Our target is a deoxycytidylate deaminase fusion protein from the Terrabacteria group: MKKNSKLNKAISWDDYFMGLAKLSALRSKDPSTQVGACIVNRQNHIIGMGYNGMPNGEDELFPWESNSSDEKDNKYPYVMHAEVNAILNTSVMLQNSNATIYTSLFPCSNCAKIIVQSQIKELVYEDDKYHDTKDAEISRYILETGKVKVRKHKTSVEFTLNFPKNDF

We start from this 78-residue minibinder: GRRSPAEALRYAREQFERLVMGPYDDFLRAHRASLAAAPSPEDAQRRNEQWPAAFVDLLESLGSLPNLPFTFRIRIRR

Predicted structure:
């Protein structure tokens, strides 16, 4: 059978899935840090998506502050991370042992534990701005010990979102 | 009317969610369904390869529409 050999050049899978993670981050209402995650199986099927936000999407029922002296008035005890949301919302738990998770930001140590325990086999991340912290060192150790392949990818997909210029 | 800056920002974010993120969610749902219905791994791969460019083009065209209370642009860098 003869096939047409002229195909459109598509963006790479890494560009596509990291791009989707970054687009998903735009759903986050976190005022300081928006993170997205995209989980794919071995056949490049999207099986989970997530972004950071409050439990069950109840963003208006929880504090979003970061500098309150009373920690129960800050976001940190309540906010769900993109990786956790993506993992908890996967449609094919039995197949995640061969899954790759794409994250817009390198996972914290708690997310690293959950990534390992969910049997995800590969992590692709874009940004590692907290690389020199103790938490990031712990996160790297957890992923390495759990035999998760880790690699960095800077996607060629870029989003620019602007709201009114005199916005406060 | 005379909308406060906070009200204008909330309106712009609501329109972004409705006009960009809503269609994005719909495309992802349709994409998963299309892959599940693929009759072969080769067809699934072809469908995966076709969706990124079409979806990016759609989002870029939405972001360039006039009179939106926000600007949204997608670029592919090589």
């Amino acid at each position: 059978m003869k096939k047409n050999s002229k195909l459109n050049k598509a963006i790479s899978w890494d560009d596509y899935f990291m791009g989707l993670a970054k687009l998903s981050a735009l759903r986050s209402k976190d005022p300081s840090t928006q993170v997205g995650a995209c989980i794919v199986n071995r056949q490049n099927h999207i099986i989970g998506m997530g972004y950071n936000g409050m439990p069950n999407g109840e963003d208006e029922l929880f504090p979003w502050e970061s500098n309150s002296s009373d920690e129960k008035d800050n976001k940190y005890p309540y906010v769900m991370h993109a990786e956790v949301n993506a993992i908890l919302n996967t449609s094919v738990m039995l197949q995640n042992s061969n899954a790759t998770i794409y994250t817009s930001l390198f996972p914290c140590s708690n997310c690293a534990k959950i990534i390992v325990q969910s049997q995800i086999k590969e992590l692709v991340y874009e940004d590692d701005k907290y690389h020199d912290t103790k938490d990031a060192e712990i996160s790297r150790y957890i992923l390495e010990t759990g035999k998760v392949k880790v690699r960095k990818h800077k996607t060629s997909v870029e989003f620019t979102l602007n709201f009114p210029k005199n916005d406060f | 009317g005379r909308r406060s800056p906070a009200e204008a920002l909330r309106y712009a974010r609501e329109q972004f969610e409705r006009l960009v993120m809503g269609p994005y969610d719909d495309f992802l749902r349709a994409h998963r369904a299309s892959l599940a219905a693929a009759p072969s791994p080769e067809d699934a791969q072809r469908r995966n390869e076709q969706w990124p460019a079409a979806f990016v083009d759609l989002l870029e065209s939405l972001g360039s529409l006039p009179n939106l209370p926000f600007t949204f642009r997608i670029r592919i860098r090589r």

The site has two parts. The binder's two helices cover a helical face of the target, with Tyr16, Leu20 and Leu23 offering greasy surface and Arg27 a positive charge. Alongside, a binder strand pairs backbone to backbone with the target from Ser156 to Asn162, just before the target's Phe163. Every structure and outcome you will meet is a model's prediction, plausible but unverified by experiment.

Round one changes binder Phe16 to Met, Pro69 to Arg and Phe72 to Asn. Both phenylalanines rest on target Leu26 and Leu161, while the proline only grazes target Pro164. The predicted verdict: a large loss. The variant finds no convincing position on the target, probably because two rings sharing one hydrophobic patch are gone together.

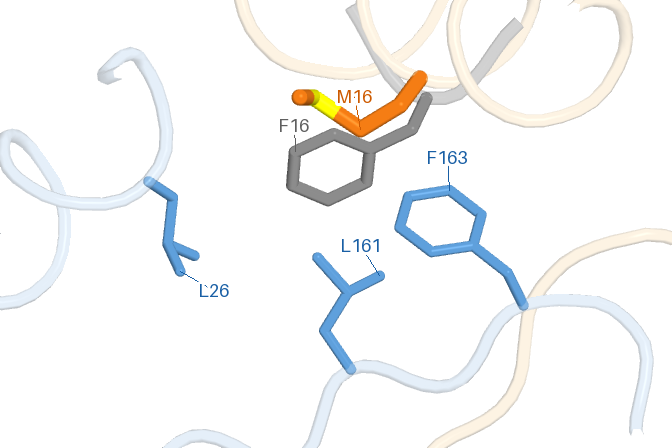
Phe16 to Met, laid onto the earlier pose, with the old side chain gray, the new one orange, and target Leu26, Leu161 and Phe163 blue. These views use one predicted model apiece and draw its polar contacts as dashes; the discussion ignores those that don't recur across predictions.

Round two returns to the start for Glu17 to Ile, Asp25 to Leu and Phe72 to Ser. The two acids, on the first helix, form salt bridges with target Arg27, and Phe72 reaches from the strand to target Leu26, Phe159 and Leu161. Once these edits are made, the binder is expected to grip far more loosely. No reliable complex emerges. Losing the charge pairing, the ring or both could explain it.

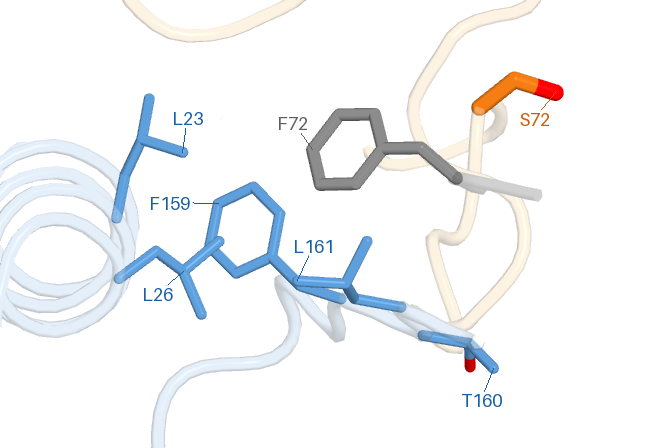
Phe72 to Ser, overlaid on the earlier pose near target Leu26, Phe159 and Leu161.

Round three makes Glu49 to Trp, Phe70 to Val and Arg77 to Tyr. Glu49 leans on target Trp13 and Phe70 on target Phe163, while Arg77 hydrogen-bonds to target Ser156 and pairs its charge with target Glu158. Predicted affinity falls sharply. We have no dependable contacts to read, but I suspect that altering both ends of the strand loosens it.

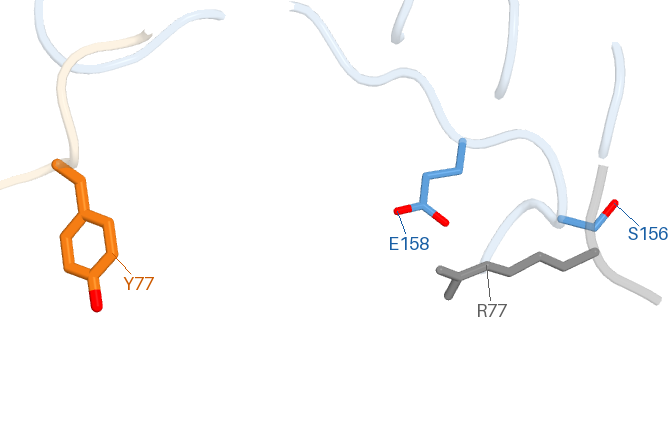
Arg77 to Tyr, set on the earlier pose beside target Ser156 and Glu158.

Round four brings Glu49 to Arg, Arg73 to Trp and Arg77 to Asn. This revisits the contacts with target Trp13, Ser156 and Glu158, and adds a position that pairs with the backbone of target Thr160. In the model, interaction is strongly disfavoured. The binder's placement becomes uncertain, perhaps partly because asparagine cannot form arginine's salt bridge.

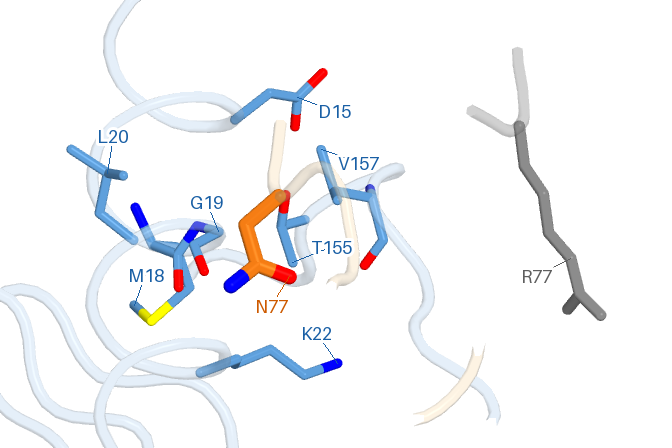
Arg77 to Asn, superimposed on the earlier pose, with target Asp15, Lys22, Thr155 and Val157.

Round five changes Pro5 to Phe and Arg78 to Asp. The proline, early in the first helix, touches target Phe168, and the terminal arginine just brushes target Lys9 and Ile11. The computed verdict: a large gain. Phe5 lies along target Pro164, Lys165 and Asn166, while Asp78 holds no lasting contact. Elsewhere, binder His31 gains packing and a hydrogen bond with target Tyr16, though two contacts, with target Met49 and Trp13, lapse. The ring's broader surface plausibly helps, but either edit could be responsible. We carry both forward.

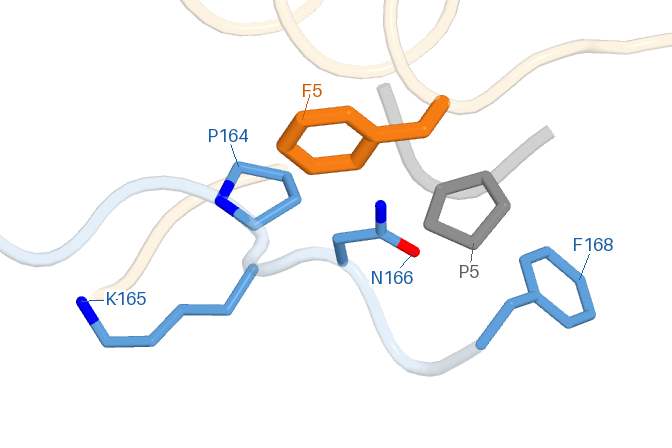
Pro5 to Phe beside target Pro164, Lys165, Asn166 and Phe168.

Round six tries Phe5 to Tyr, Leu28 to Tyr and Phe72 to Leu. Phe5 covers that same target tail, Leu28 meets target Leu20, and Phe72 meets target Phe159 and Leu161. The binder is predicted to hold about as tightly as the best design so far, which we keep. Tyr5 hydrogen-bonds to the backbone of target Pro164, Tyr28 reaches target Ile46 and Met49, and Leu72 retains only target Leu161. A smaller hydrophobic residue seems tolerable at 72, although the other edits may be compensating.

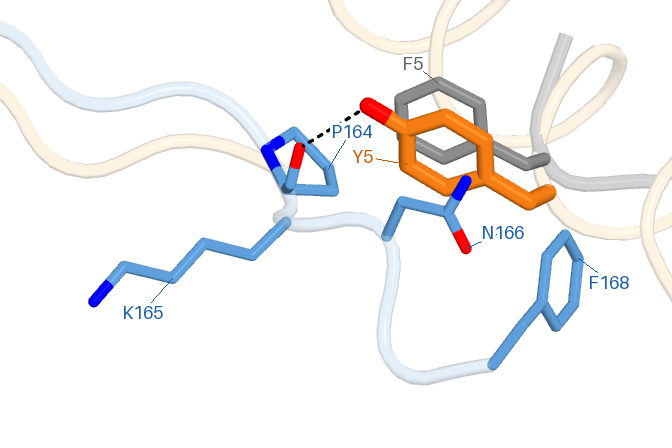
Phe5 to Tyr with target Pro164, Lys165, Asn166 and Phe168.

Round seven makes Phe27 to Tyr, Ala53 to Glu and Val56 to Leu, all in the helices. Phe27 sits against target Tyr16, Val56 against target Ile11, and Ala53 has no regular partner. Modelled affinity drops steeply, with no clear binding arrangement. Each side chain grows, so crowding is one possibility.

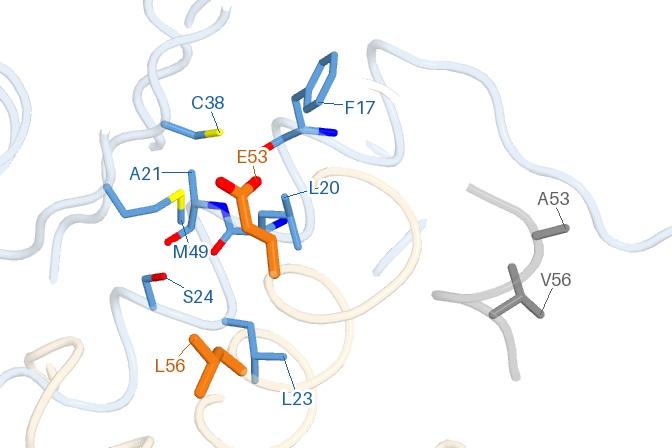
Val56 to Leu and Ala53 to Glu, laid onto the earlier pose, with target Phe17, Leu20, Leu23 and Met49.

Round eight takes Leu35 to Asn, Glu49 to Phe and Ile76 to His. Leu35 rests on target His45, Glu49 now only skims target Trp13, and Ile76 lightly touches target Ile11 and Ser156. Binding is predicted to be heavily disfavoured. The model cannot place this variant securely, and those modest contacts don't tell us why.

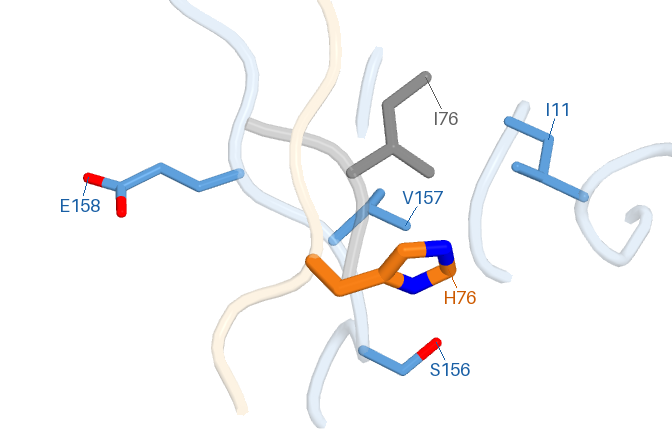
Ile76 to His near target Ile11, Ser156, Val157 and Glu158.

Round nine pairs Arg32 to Trp with Pro52 to Ile. Arg32 hydrogen-bonds to the backbone of target Ile46, and Pro52, on the second helix, nestles among target Ile11, Trp13 and Tyr16. The predicted verdict: a heavy loss. Yet both replacements keep those contacts, and Trp32 adds packing against target Ile46. Only binder Leu28's contact with target Leu20 disappears, so the contacts leave this result largely unexplained.

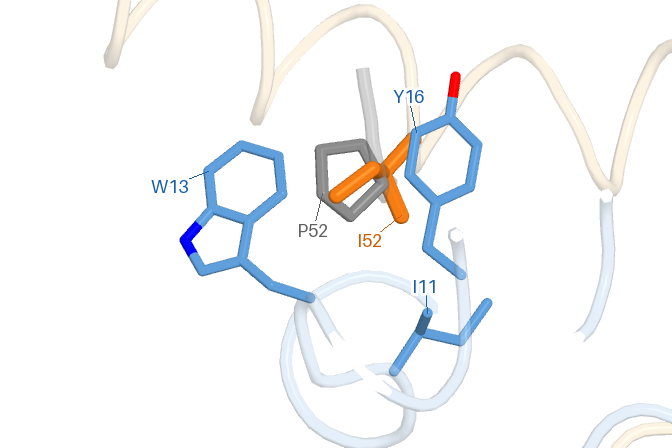
Pro52 to Ile among target Ile11, Trp13 and Tyr16.

Round ten combines Phe16 to Met with Arg75 to Glu. Phe16 spans target Leu26, Leu161 and Phe163, and Arg75 holds target Glu158 by both backbone and charge. With these edits, we expect a much looser grip than the best design so far has. No trustworthy pose results. Setting one acid opposite another probably causes repulsion, and the lost ring may add to the cost.

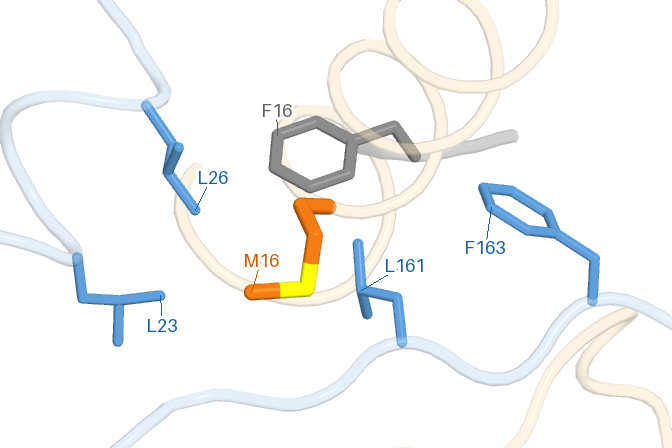
Phe16 to Met amid target Leu23, Leu26, Leu161 and Phe163.

Round eleven makes Asp25 to Glu and Phe72 to His. Asp25 bridges to target Arg27, while Phe72 lies on target Phe159 and Leu161. Computed affinity decreases greatly, and the complex is poorly defined. Histidine is aromatic but may be too polar for this patch, though the longer acid could also be at fault.

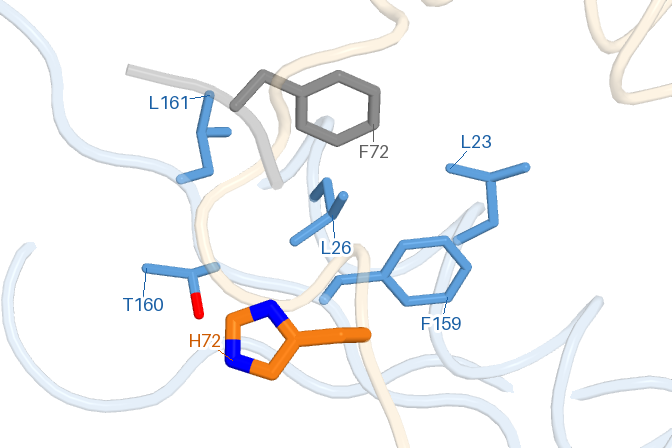
Phe72 to His, overlaid on the earlier pose by target Leu26, Phe159 and Leu161.

Round twelve tries His31 to Ala and Thr71 to Asp. His31 touches and hydrogen-bonds to target Tyr16, and Thr71 pairs with the backbone of target Asn162. Interaction is strongly disfavoured in the prediction, leaving no firm contacts to inspect. Aspartate generally suits strands less well than threonine, which may matter, but the histidine's contacts are removed too.

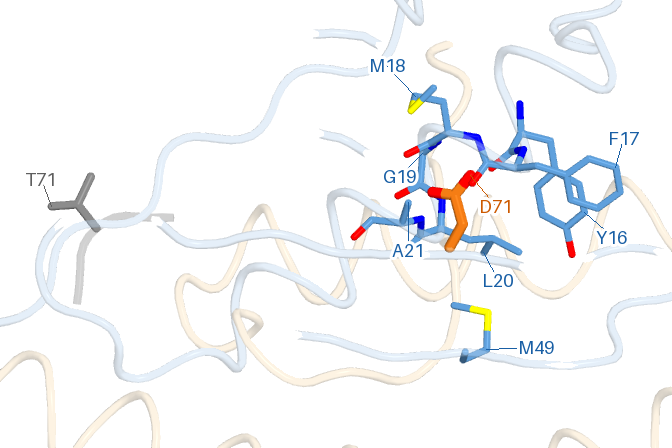
Thr71 to Asp, set on the earlier pose, with target Tyr16, Phe17, Leu20 and Met49.

Round thirteen changes Leu9 to Phe, Phe16 to Met and Phe55 to Leu. The first two both touch target Phe163, while Phe55 covers target Tyr16, Gly19, Leu20 and Leu23. The modelled verdict: a large loss, with no settled pose. Glycine leaves a hollow on a helix that a flat ring may fill better than leucine. Met16 has also appeared in three losing variants now, though never alone.

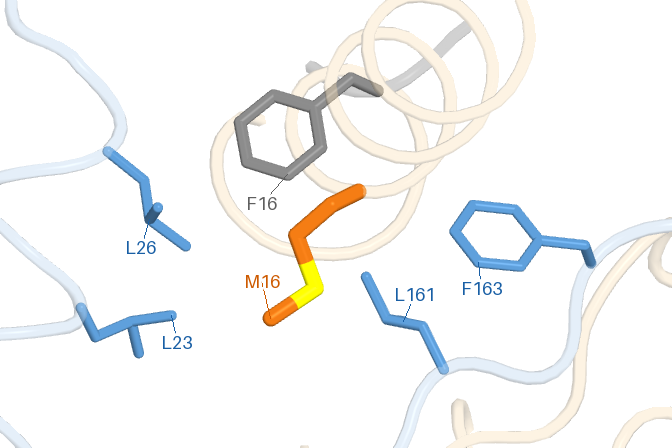
Phe16 to Met facing target Leu23, Leu26, Leu161 and Phe163.

Round fourteen brings Phe5 to His, Tyr24 to Phe and His31 to Ala. Phe5 lies on the target's tail and His31 on target Tyr16. Tyr24 presses against target Leu20 and Leu23, hydrogen-bonding to the former's backbone and to target Ser24. Once edited, the binder is predicted to grip more tightly than the best design so far, so all three carry forward.

Phe24 fits against the same three target residues without the hydrogen bonds. His5 hardly reaches the tail, Ala31 has no stable partner, and binder Asn48 picks up target His45. Perhaps this greasy spot prefers a ring without a hydroxyl, but we cannot separate the edits. Since Ala31 is tolerated here, Asp71 becomes the likelier culprit in round twelve.

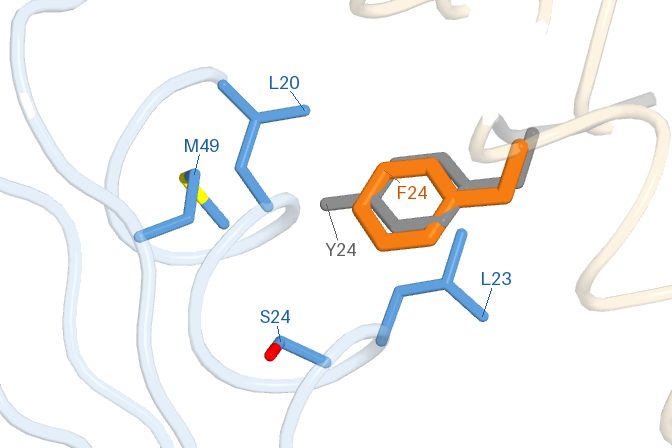
Tyr24 to Phe with target Leu20, Leu23, Ser24 and Met49.

Round fifteen makes Phe24 to Leu, Phe70 to Ser and Arg73 to Ile. Phe24 occupies the spot we just saw, Phe70 touches target Leu161 and Phe163, and Arg73 pairs with target Thr160. Predicted affinity declines steeply. The binder has no assured position, plausibly because both parts of the site lose an aromatic partner.

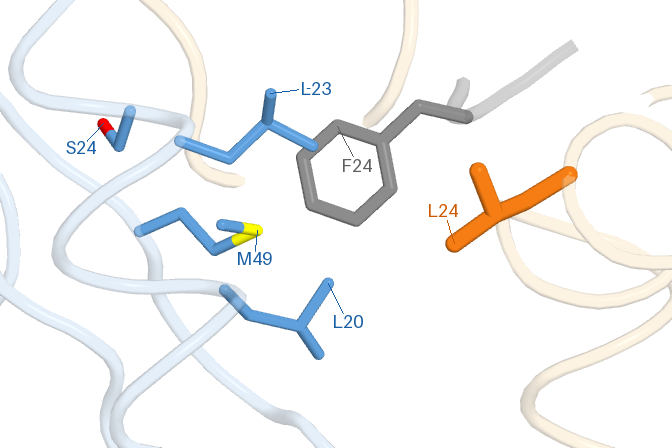
Phe24 to Leu near target Leu20, Leu23, Ser24 and Met49.

Round sixteen tries Leu35 to Ile, Ala53 to Gly and Arg75 to Lys. Leu35 meets target His45, Ala53 has no consistent contact, and Arg75 engages target Glu158. Modelled interaction is essentially unaffected, so the best design so far stays. Ile35 keeps its partner, Gly53 grazes target Lys9, and Lys75 keeps the backbone pairing but loses the salt bridge. That bridge may be dispensable, or offset by new contacts with target Lys165 and Trp13.

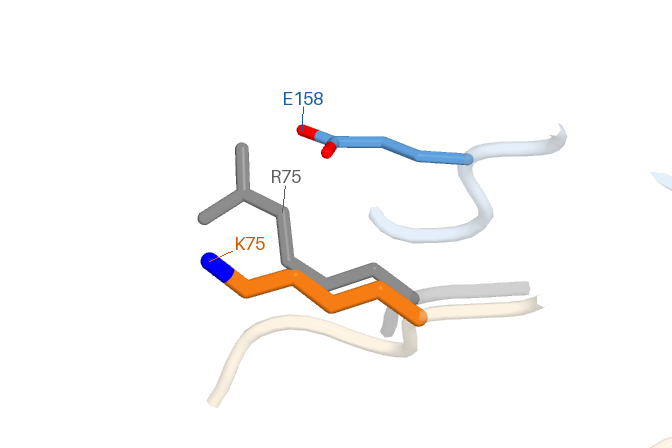
Arg75 to Lys opposite target Glu158.

Round seventeen pairs Phe55 to Thr with Arg77 to Gln. Phe55 covers the patch around target Gly19, while Arg77 contacts target Thr155 and Ser156 and forms a salt bridge with target Glu158. The predicted verdict: a large loss. No credible complex forms, and the missing ring and missing charge are both reasonable suspects.

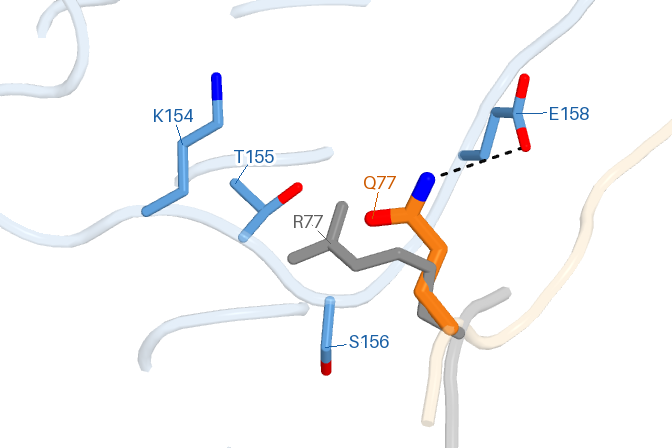
Arg77 to Gln beside target Lys154, Thr155, Ser156 and Glu158.

Our overall best, then, comes from round fourteen, and is predicted to bind far better than the start. It carries Pro5 to His, Tyr24 to Phe, His31 to Ala and Arg78 to Asp: GRRSHAEALRYAREQFERLVMGPFDDFLRAARASLAAAPSPEDAQRRNEQWPAAFVDLLESLGSLPNLPFTFRIRIRD

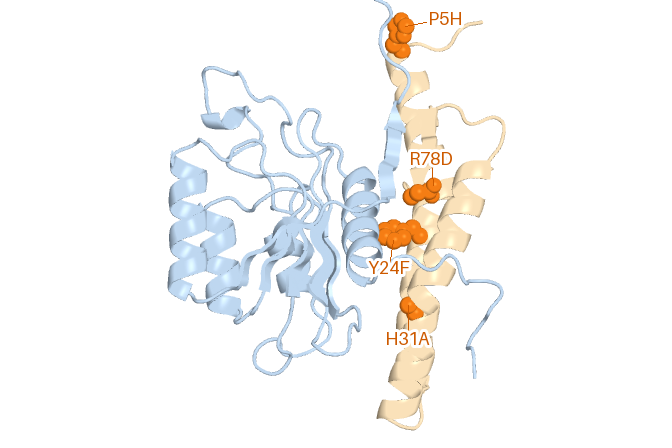
The final complex, with the target pale blue, the binder pale orange, and side chains that differ from the start as orange spheres.

So what does this target want? Bearing in mind that the edits always came in groups, the predictions favour phenylalanines at binder positions 24 and 55 over target Leu20 and Leu23, and at 16 and 70 around target Leu161 and Phe163. Binder position 72 appears to need a hydrophobic residue, phenylalanine or possibly leucine. They also favour an intact binder strand from Thr71 to Arg77, with arginine or lysine at 75 and arginine at 77 near target Glu158, and keeping binder Glu17 and Asp25 beside target Arg27. Binder positions 5 and 31 allow more freedom. What the predictions discourage is a polar residue at 72, acids along the strand, and shrinking several of those central rings at once.